Mutational analysis of a minibinder against a PhoU domain-containing protein

The binder covered a largely helical face of the target, a PhoU domain-containing protein from a Candidatus Bathyarchaeota archaeon, where exposed hydrophobic side chains lay among charged ones. All structures and binding outcomes here came from computation, and none was measured.

Target sequence: MTEELRKVLSEIQTSLCSVTVSMRRCIDNGLETNIDNMDHLGQSLIVLADRFRNQLKELKHTVLTITLIEAGVSIRGRVSKMKRRGVLSEDIVFFDEVYSFIKLIEDSIASGEYYKELVKIYRGKLSEDLHTRI

Starting binder sequence: NVEELEKEMYEFIQNVLDIVKVINENREDDENDDKTLFELKTIFRLMADHVIEVDDLKKKGEDVYDELEEAYEIFVEKVEKVLERHAKRVEKK

The predicted pose of the binder on its target:
């Protein structure tokens, strides 16, 4: 792994840590009272992806940009749905799964296993089930 | 050649990301923007899967040109259809 890639991934990991901490809090403290905060977290992932997308493209890691956009769009889409129909118990499950997805990426960057985990996400049976839900 | 086709595909992906950014930044809490962003997200998932598949084929020493060309044409077609639907949704408002 190049020093340039390591630096970019470290910055992304730091931002993901902030997102996962805040997301866990929103889920635990109640989605209804944290619906706008959850929406801002989804937006922050899209902003994060946009901030690093050129560097990731040059480093041949556009898959990470796509992954961050997917998570952000999924969060904001579910928030929009909750605003229209109200919060249901299945929404808690959804955000727990998105949290786990983002947390997996965060942890895999920290451990140095990030690309290996992305391959599992996109090629594995379990990852296919998760992609269908979110 | 393969390198030029990959460059075109990655530039196309960047253009679609720009479109997602614009729709997301100007989104209202309504069903139409949500539908469009969901459709684009699904196409991105397929793009990511394809990028990984091409990398795997290269590691096996296989020729990836036909796979790249086919995938690129499909991605363009799917994105164009989504954008046509989006334009119609916006006009109806």
């Amino acid at each position: 792994m190049t020093e340039e890639l390591r630096k970019v991934l470290s910055e992304i990991q730091t931002s993901l840590c902030s997102v996962t901490v805040s997301m866990r809090r929103c889920i635990d403290n109640g989605l209804e009272t944290n619906i706008d905060n959850m929406d801002h977290l989804g937006q922050s992932l899209i902003v994060l992806a946009d901030r690093f997308r050129n560097q990731l493209k040059e480093l041949k890691h556009t898959v990470l940009t796509i992954t961050l956009i997917e998570a952000g769009v999924s969060i904001r889409g579910r928030v929009s749905k909750m605003k229209r129909r109200g919060v249901l118990s299945e929404d808690i499950v959804f955000f727990d799964e998105v949290y786990s997805f983002i947390k997996l990426i965060e942890d895999s960057i920290a451990s140095g296993e990030y690309y290996k985990e992305l391959v599992k996400i996109y090629r594995g049976k379990l990852s296919e089930d998760l992609h269908t839900r979110i | 050649n393969v390198e030029e086709l990959e460059k075109e595909m990655y530039e196309f992906i960047q253009n679609v990301l720009d479109i997602v950014k614009v729709i997301n930044e100007n989104r209202e809490d309504d069903e139409n923007d949500d539908k469009t962003l969901f459709e684009l997200k699904t196409i991105f998932r397929l793009m990511a899967d394809h990028v990984i598949e091409v990398d795997d084929l290269k590691k096996k020493g296989e020729d990836v040109y036909d796979e790249l060309e086919e995938a690129y044409e499909i991605f363009v077609e799917k994105v164009e259809k989504v954008l046509e639907r989006h334009a119609k949704r916006v006009e109806k408002k």

The 93-residue binder met this face with helices 1 and 2. Mutations were made only in the binder, and each mutant was compared with the parent, the best design at that point.

Mutant 1. E6→K changed a residue without a steady target contact, and Q14→H replaced a glutamine that hydrogen-bonded to target R53 and lay against K57. Predicted affinity fell sharply. No reliable complex emerged, and the two effects could not be separated.

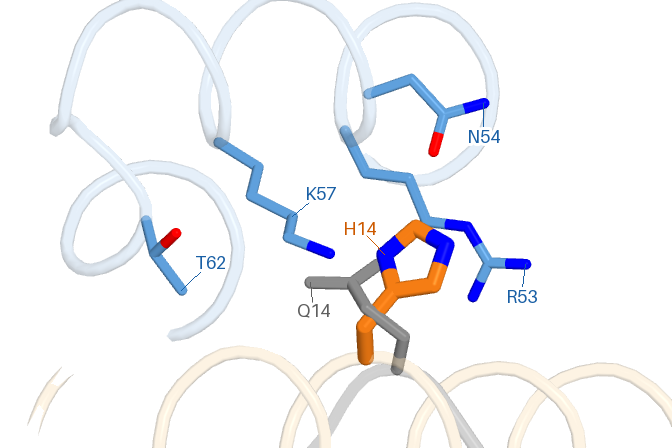
Q14→H near target R53 and K57, with the old side chain gray, the new one orange and target residues blue. Here and below, any dashes link polar atoms that lie close in one sampled model; the text goes by what most predictions agree on, which may be fewer bonds.

Mutant 2. I13→R, K41→Y and E53→F altered, respectively, contacts with target I66, with target E70, V73, S74 and I134, and a salt bridge to target R123. The set was predicted to be severely damaging. The binder's placement became uncertain, possibly because a charge now faced hydrophobic I66.

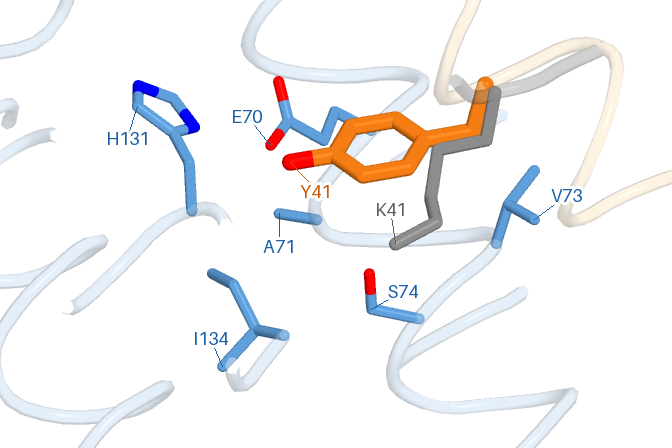
K41→Y on the parent's pose, near target E70, V73 and S74.

Mutant 3. R45→L replaced an arginine bonded to target E70 and H131, while I52→L reshaped a side chain resting on target V63, V119, Y122 and R123. Predicted binding was much weaker, with no dependable pose. Leucine cannot make the arginine's salt bridge, which may have contributed.

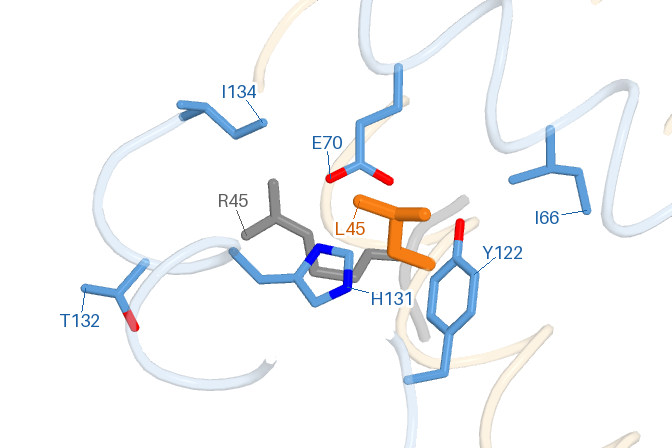
R45→L on the parent's pose, near target E70 and H131.

Mutant 4. I13→E changed the partner of target I66, and D30→L and E31→H changed residues that respectively grazed and lay against target R84. The combination was predicted to impair binding greatly. No pose was well defined; a carboxylate probably suited I66 poorly.

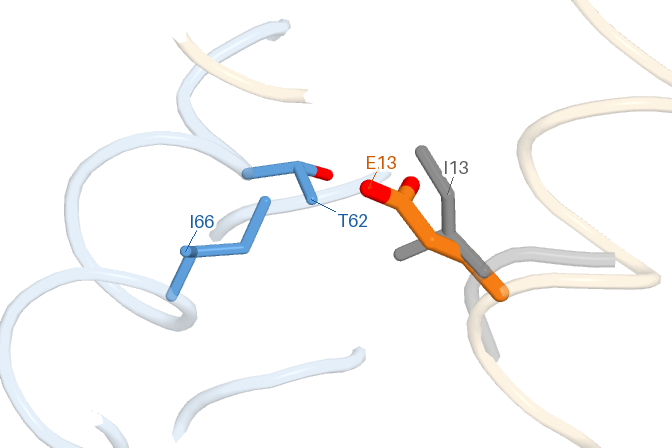
I13→E on the parent's pose, near target T62 and I66.

Mutant 5. I13→L, N24→Q and R45→K were conservative exchanges at residues contacting, in turn, target I66, Q43 and R76, and E70 and H131. Predicted affinity dropped steeply. The model gave no trustworthy complex, suggesting that shape or reach mattered at one or more of these sites.

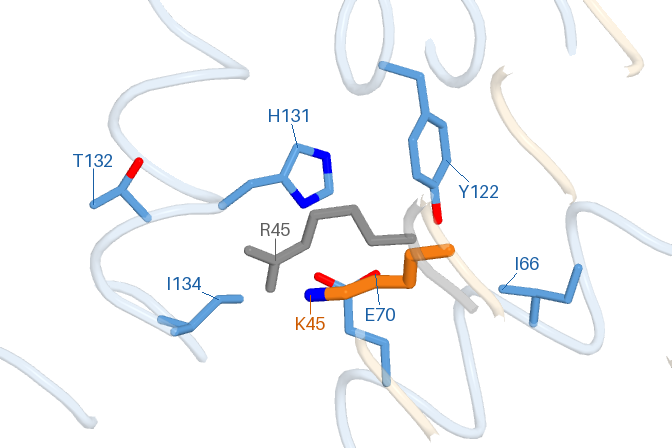
R45→K on the parent's pose, near target E70 and H131.

Mutant 6. L17→Q, at the contact with target I69, was combined with N24→Q and E53→Y, at hydrogen bonds to target Q43 and R76 and the salt bridge to R123. Predicted binding was far weaker and the pose unresolved. A polar amide may have covered I69 poorly.

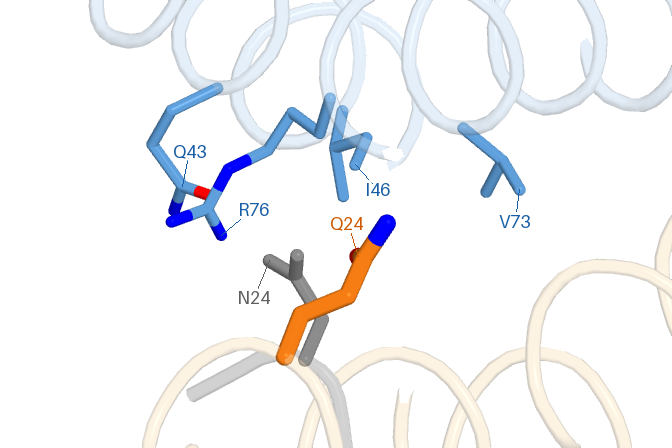
N24→Q on the parent's pose, near target Q43 and R76.

Mutant 7. D30→P replaced a residue grazing target R84, F38→A one with no steady contact, and D55→T one hydrogen-bonded to target Y115. These mutations were predicted to be advantageous and were carried forward. P30 and T55 only brushed target S80 and Y115, A38 made no steady contact, and binder D29 lost its salt bridge to target K83. The contacts did not explain the gain, although proline often suits the start of a helix, as here in helix 2.

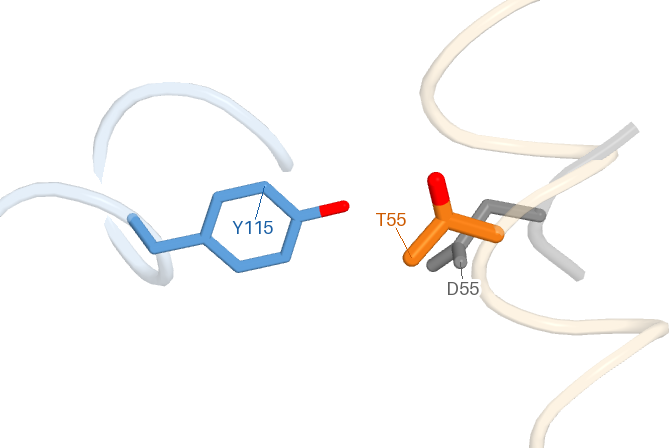
D55→T beside target Y115.

Mutant 8. Q14→N shortened the partner of target R53 and K57, N24→D charged a residue touching target Q43, I46 and R76, and K41→F replaced a lysine contacting target E70, V73 and S74. The set was predicted to be tolerated, with no clear gain, so the parent stayed. In a shifted pose, D24 formed a salt bridge with target R76 and F41 covered target I66, I69, E70 and V73. Lost hydrogen bonds, including that from binder D34 to target S80, may have offset these additions.

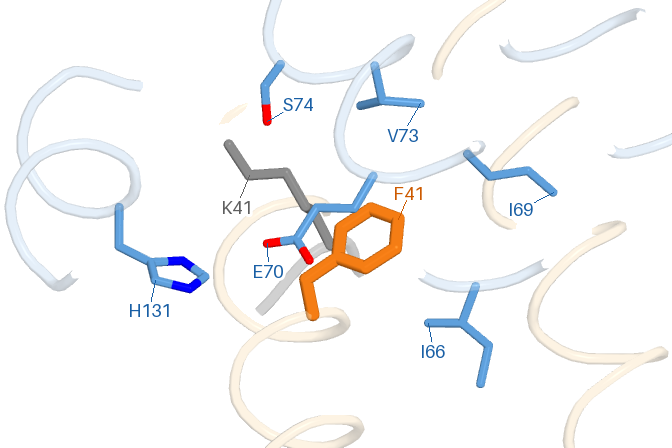
K41→F near target I66, I69, E70 and V73.

Mutant 9. L17→Q changed a leucine lying on target R53, T65 and I69, while D18→Q and R45→N neutralized the partners of target R53 and E70. Predicted affinity fell drastically. No credible pose remained, plausibly because both ion pairing and hydrophobic cover were removed.

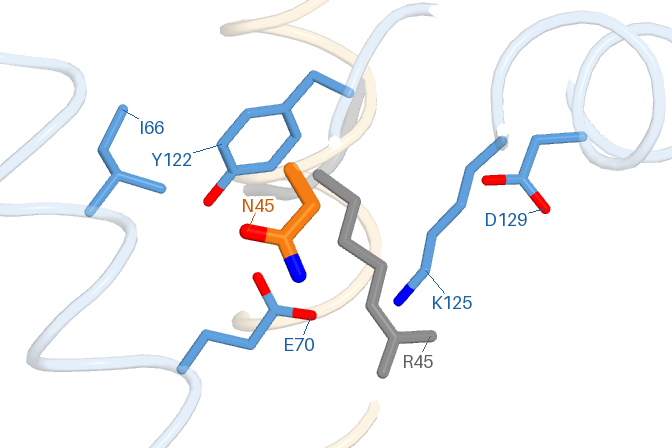
R45→N on the parent's pose, near target E70 and Y122.

Mutant 10. Q14→H and K41→F revisited the contacts with target R53 and K57 and with E70, V73 and S74; L68→I changed a helix 3 residue outside the interface. Predicted binding was stronger, and this mutant became the parent. The pose shifted: H14 hydrogen-bonded to target R53, F41 lay over target I69, E70 and V73, and binder Y10 reached target K57. The phenyl ring probably suited that largely hydrophobic patch, although mutant 8 had carried it without net benefit. H14, shared with mutant 1, was evidently acceptable in this setting.

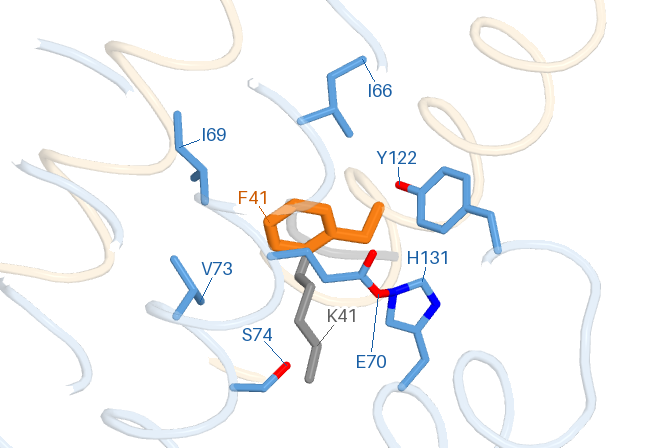
K41→F near target I69, E70 and V73.

Mutant 11. R27→H altered a loop residue bonded to the backbone of target V73, F44→I the contact with target I66, and D49→R the salt bridge to target R123. Together they were predicted to impair binding. In a shifted pose I44 still touched I66, but H27 only skimmed target G77 and S80, and R49 target Y122. Reversing the charge facing R123 was a likely cost.

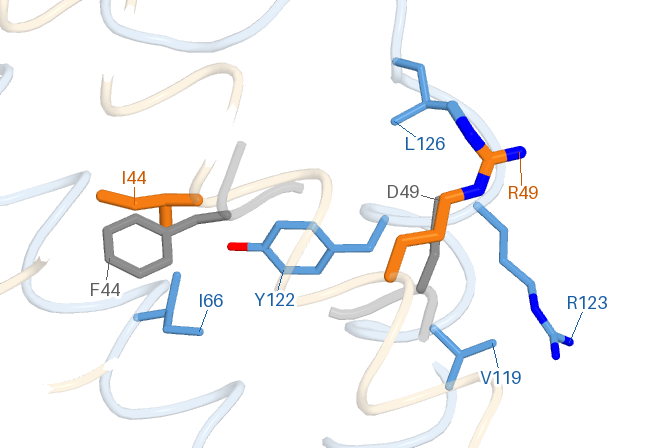
D49→R and F44→I near target I66, Y122 and R123.

Mutant 12. E25→D and L37→K changed residues at the fringes of target Q43 and R76 and of V73, and V51→F enlarged one set against target L59 and K60. Predicted affinity fell heavily, and the complex was poorly defined. Crowding at position 51 or a charge beside V73 could have been responsible.

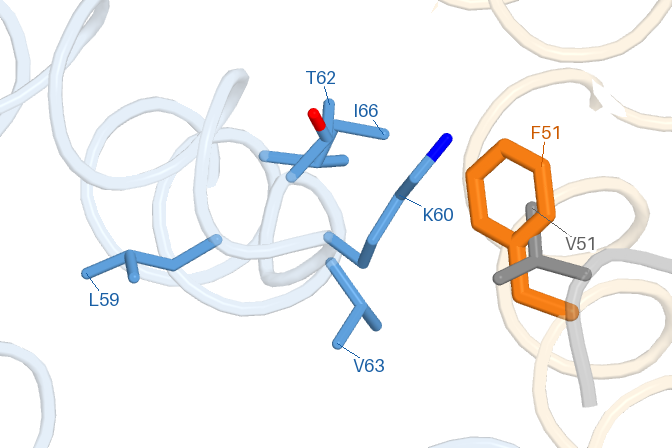
V51→F near target L59, K60 and V63.

Mutant 13. D18→Y replaced the salt-bridge partner of target R53, and D34→K reversed a charge just touching target G77. The pair was predicted to be highly damaging, leaving no convincing pose. Both removed acids facing an arginine-rich surface, a possible cause.

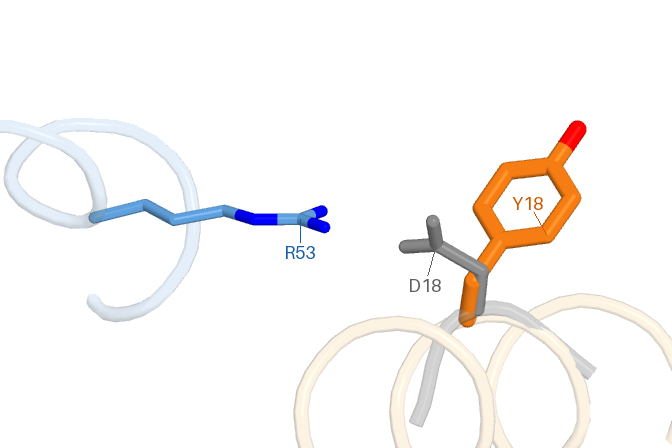
D18→Y on the parent's pose, beside target R53.

Mutant 14. P30→Y and F44→R replaced residues resting on target R84 and I66, and K59→V a lysine bonded to target E113 and Y115. Predicted binding was much weaker. The binder shifted, Y30 spread from target G77 to R84, and R44 paired with target E70, but V59 had no steady contact. The additions perhaps failed to repay the lost lysine bonds and a charge placed against I66.

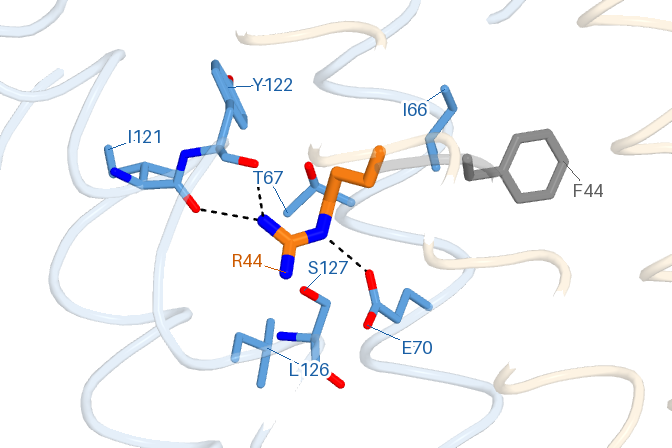
F44→R near target I66, E70 and Y122.

Mutant 15. K21→W replaced a lysine touching target I46 and paired with D50, and R45→Y an arginine lying on target Y122 and hydrogen-bonded to S127. Predicted affinity declined markedly. W21 still contacted I46 and D50, and Y45 lay on target Y122 and R123, but the salt bridge and hydrogen bond were gone. Aromatic bulk apparently could not substitute.

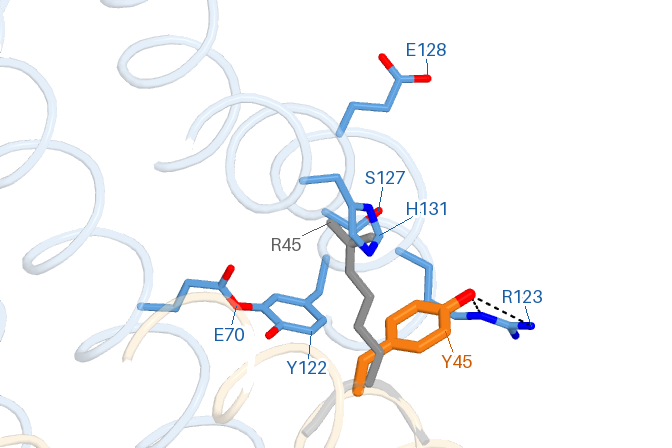
R45→Y near target Y122, R123 and S127.

Mutant 16. E6→I changed a residue grazing target L59, R27→L one bonded to the backbone of target V73, and I52→W one seated on target Y115, K116 and V119. The set was predicted to impair binding severely. I6 and L27 made little or no contact, whereas W52 extended to target V63, L118 and Y122. Its bulk may have driven the accompanying shift, in which binder Y10 lost target R53 and K57.

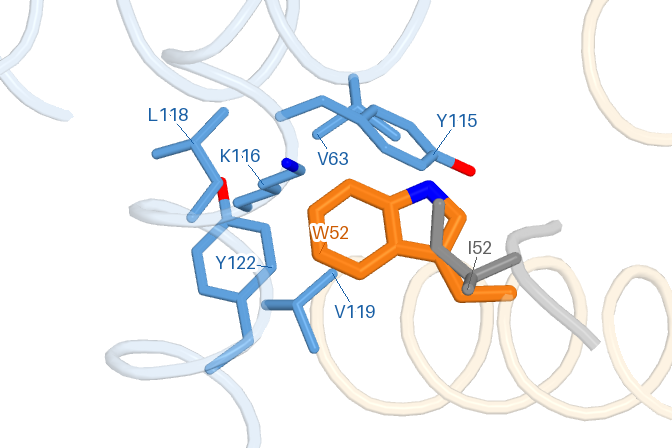
I52→W near target V63, Y115, V119 and Y122.

Mutant 17. D18→W replaced the acid paired with target R53, V20→Y enlarged a residue skimming target I69 and V73, and N24→I changed another touching V73. Predicted binding was far weaker, with no reliable placement. A lost ion pair and crowding were both plausible causes.

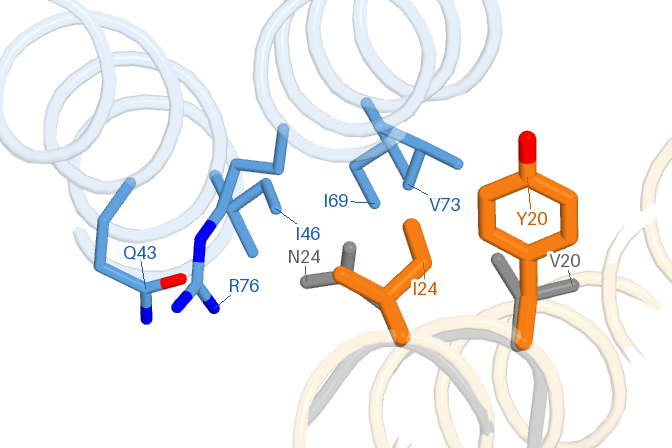
N24→I and V20→Y on the parent's pose, near target I69, V73 and R76.

Mutant 18. D18→T, F41→H and A48→P altered contacts with target R53, with I69, E70 and V73, and with Y122, respectively. They were predicted to be strongly damaging, and the pose was uncertain. Besides the lost acid and the more polar ring, proline probably disturbed the middle of helix 2.

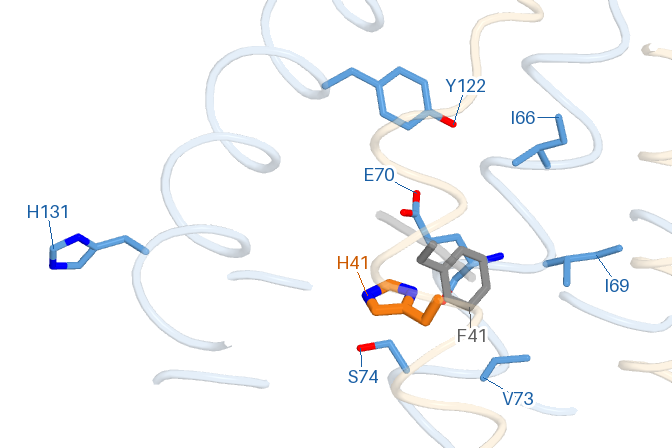
F41→H near target I69, E70 and V73.

Mutant 19. N24→D and F44→L changed residues resting on target V73 and I66. Predicted affinity rose, and both were kept. With the pose shifted, D24 retained V73 and gained a salt bridge and backbone hydrogen bond to target R76, while L44 still covered I66. The ion pair may have helped, but it had also formed in mutant 8 without net gain, and neither mutation was tested alone.

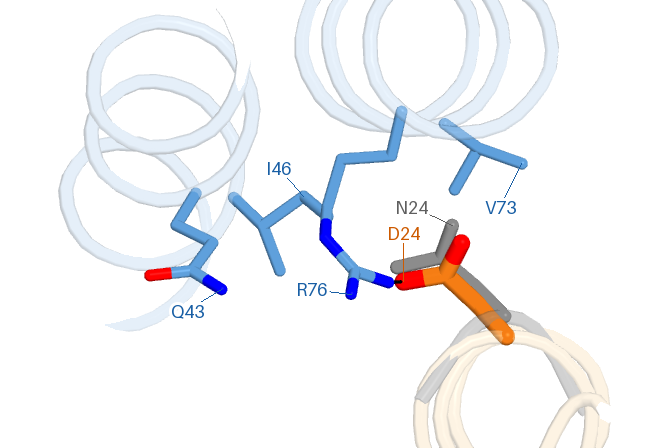
N24→D near target V73 and R76.

Mutant 19 was the best design overall, with a confidently modelled interface and much stronger predicted binding than the start. It carried Q14→H, N24→D, D30→P, F38→A, K41→F, F44→L, D55→T and L68→I.

Final binder sequence: NVEELEKEMYEFIHNVLDIVKVIDENREDPENDDKTLAELFTILRLMADHVIEVTDLKKKGEDVYDEIEEAYEIFVEKVEKVLERHAKRVEKK

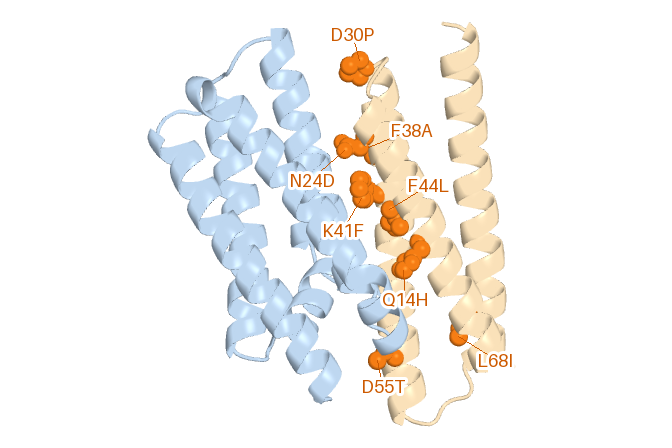
The final complex, with the target pale blue, the binder pale orange and side chains differing from the start as orange spheres.

Because mutations always came in groups, preferences at single positions remained inferences. The predictions favored hydrophobic binder residues I13, L17, F41 and L44 over target I66, I69 and V73, and compact A48, V51 and I52 against target V63, V119 and Y122. Binder Y10 and H14 laid their rings along target R53, K57 and T62. Around this center they favored complementary charges: binder D18, D24, D49 and E53 facing target R53, R76 and R123, and binder K21 and R45 facing target D50 and E70. They disfavored mutants that placed charged or polar groups at binder positions 13, 17 or 44, replaced D18, K21 or R45, reversed the charge of D49, put large aromatics at 51 or 52, or introduced proline midway along helix 2.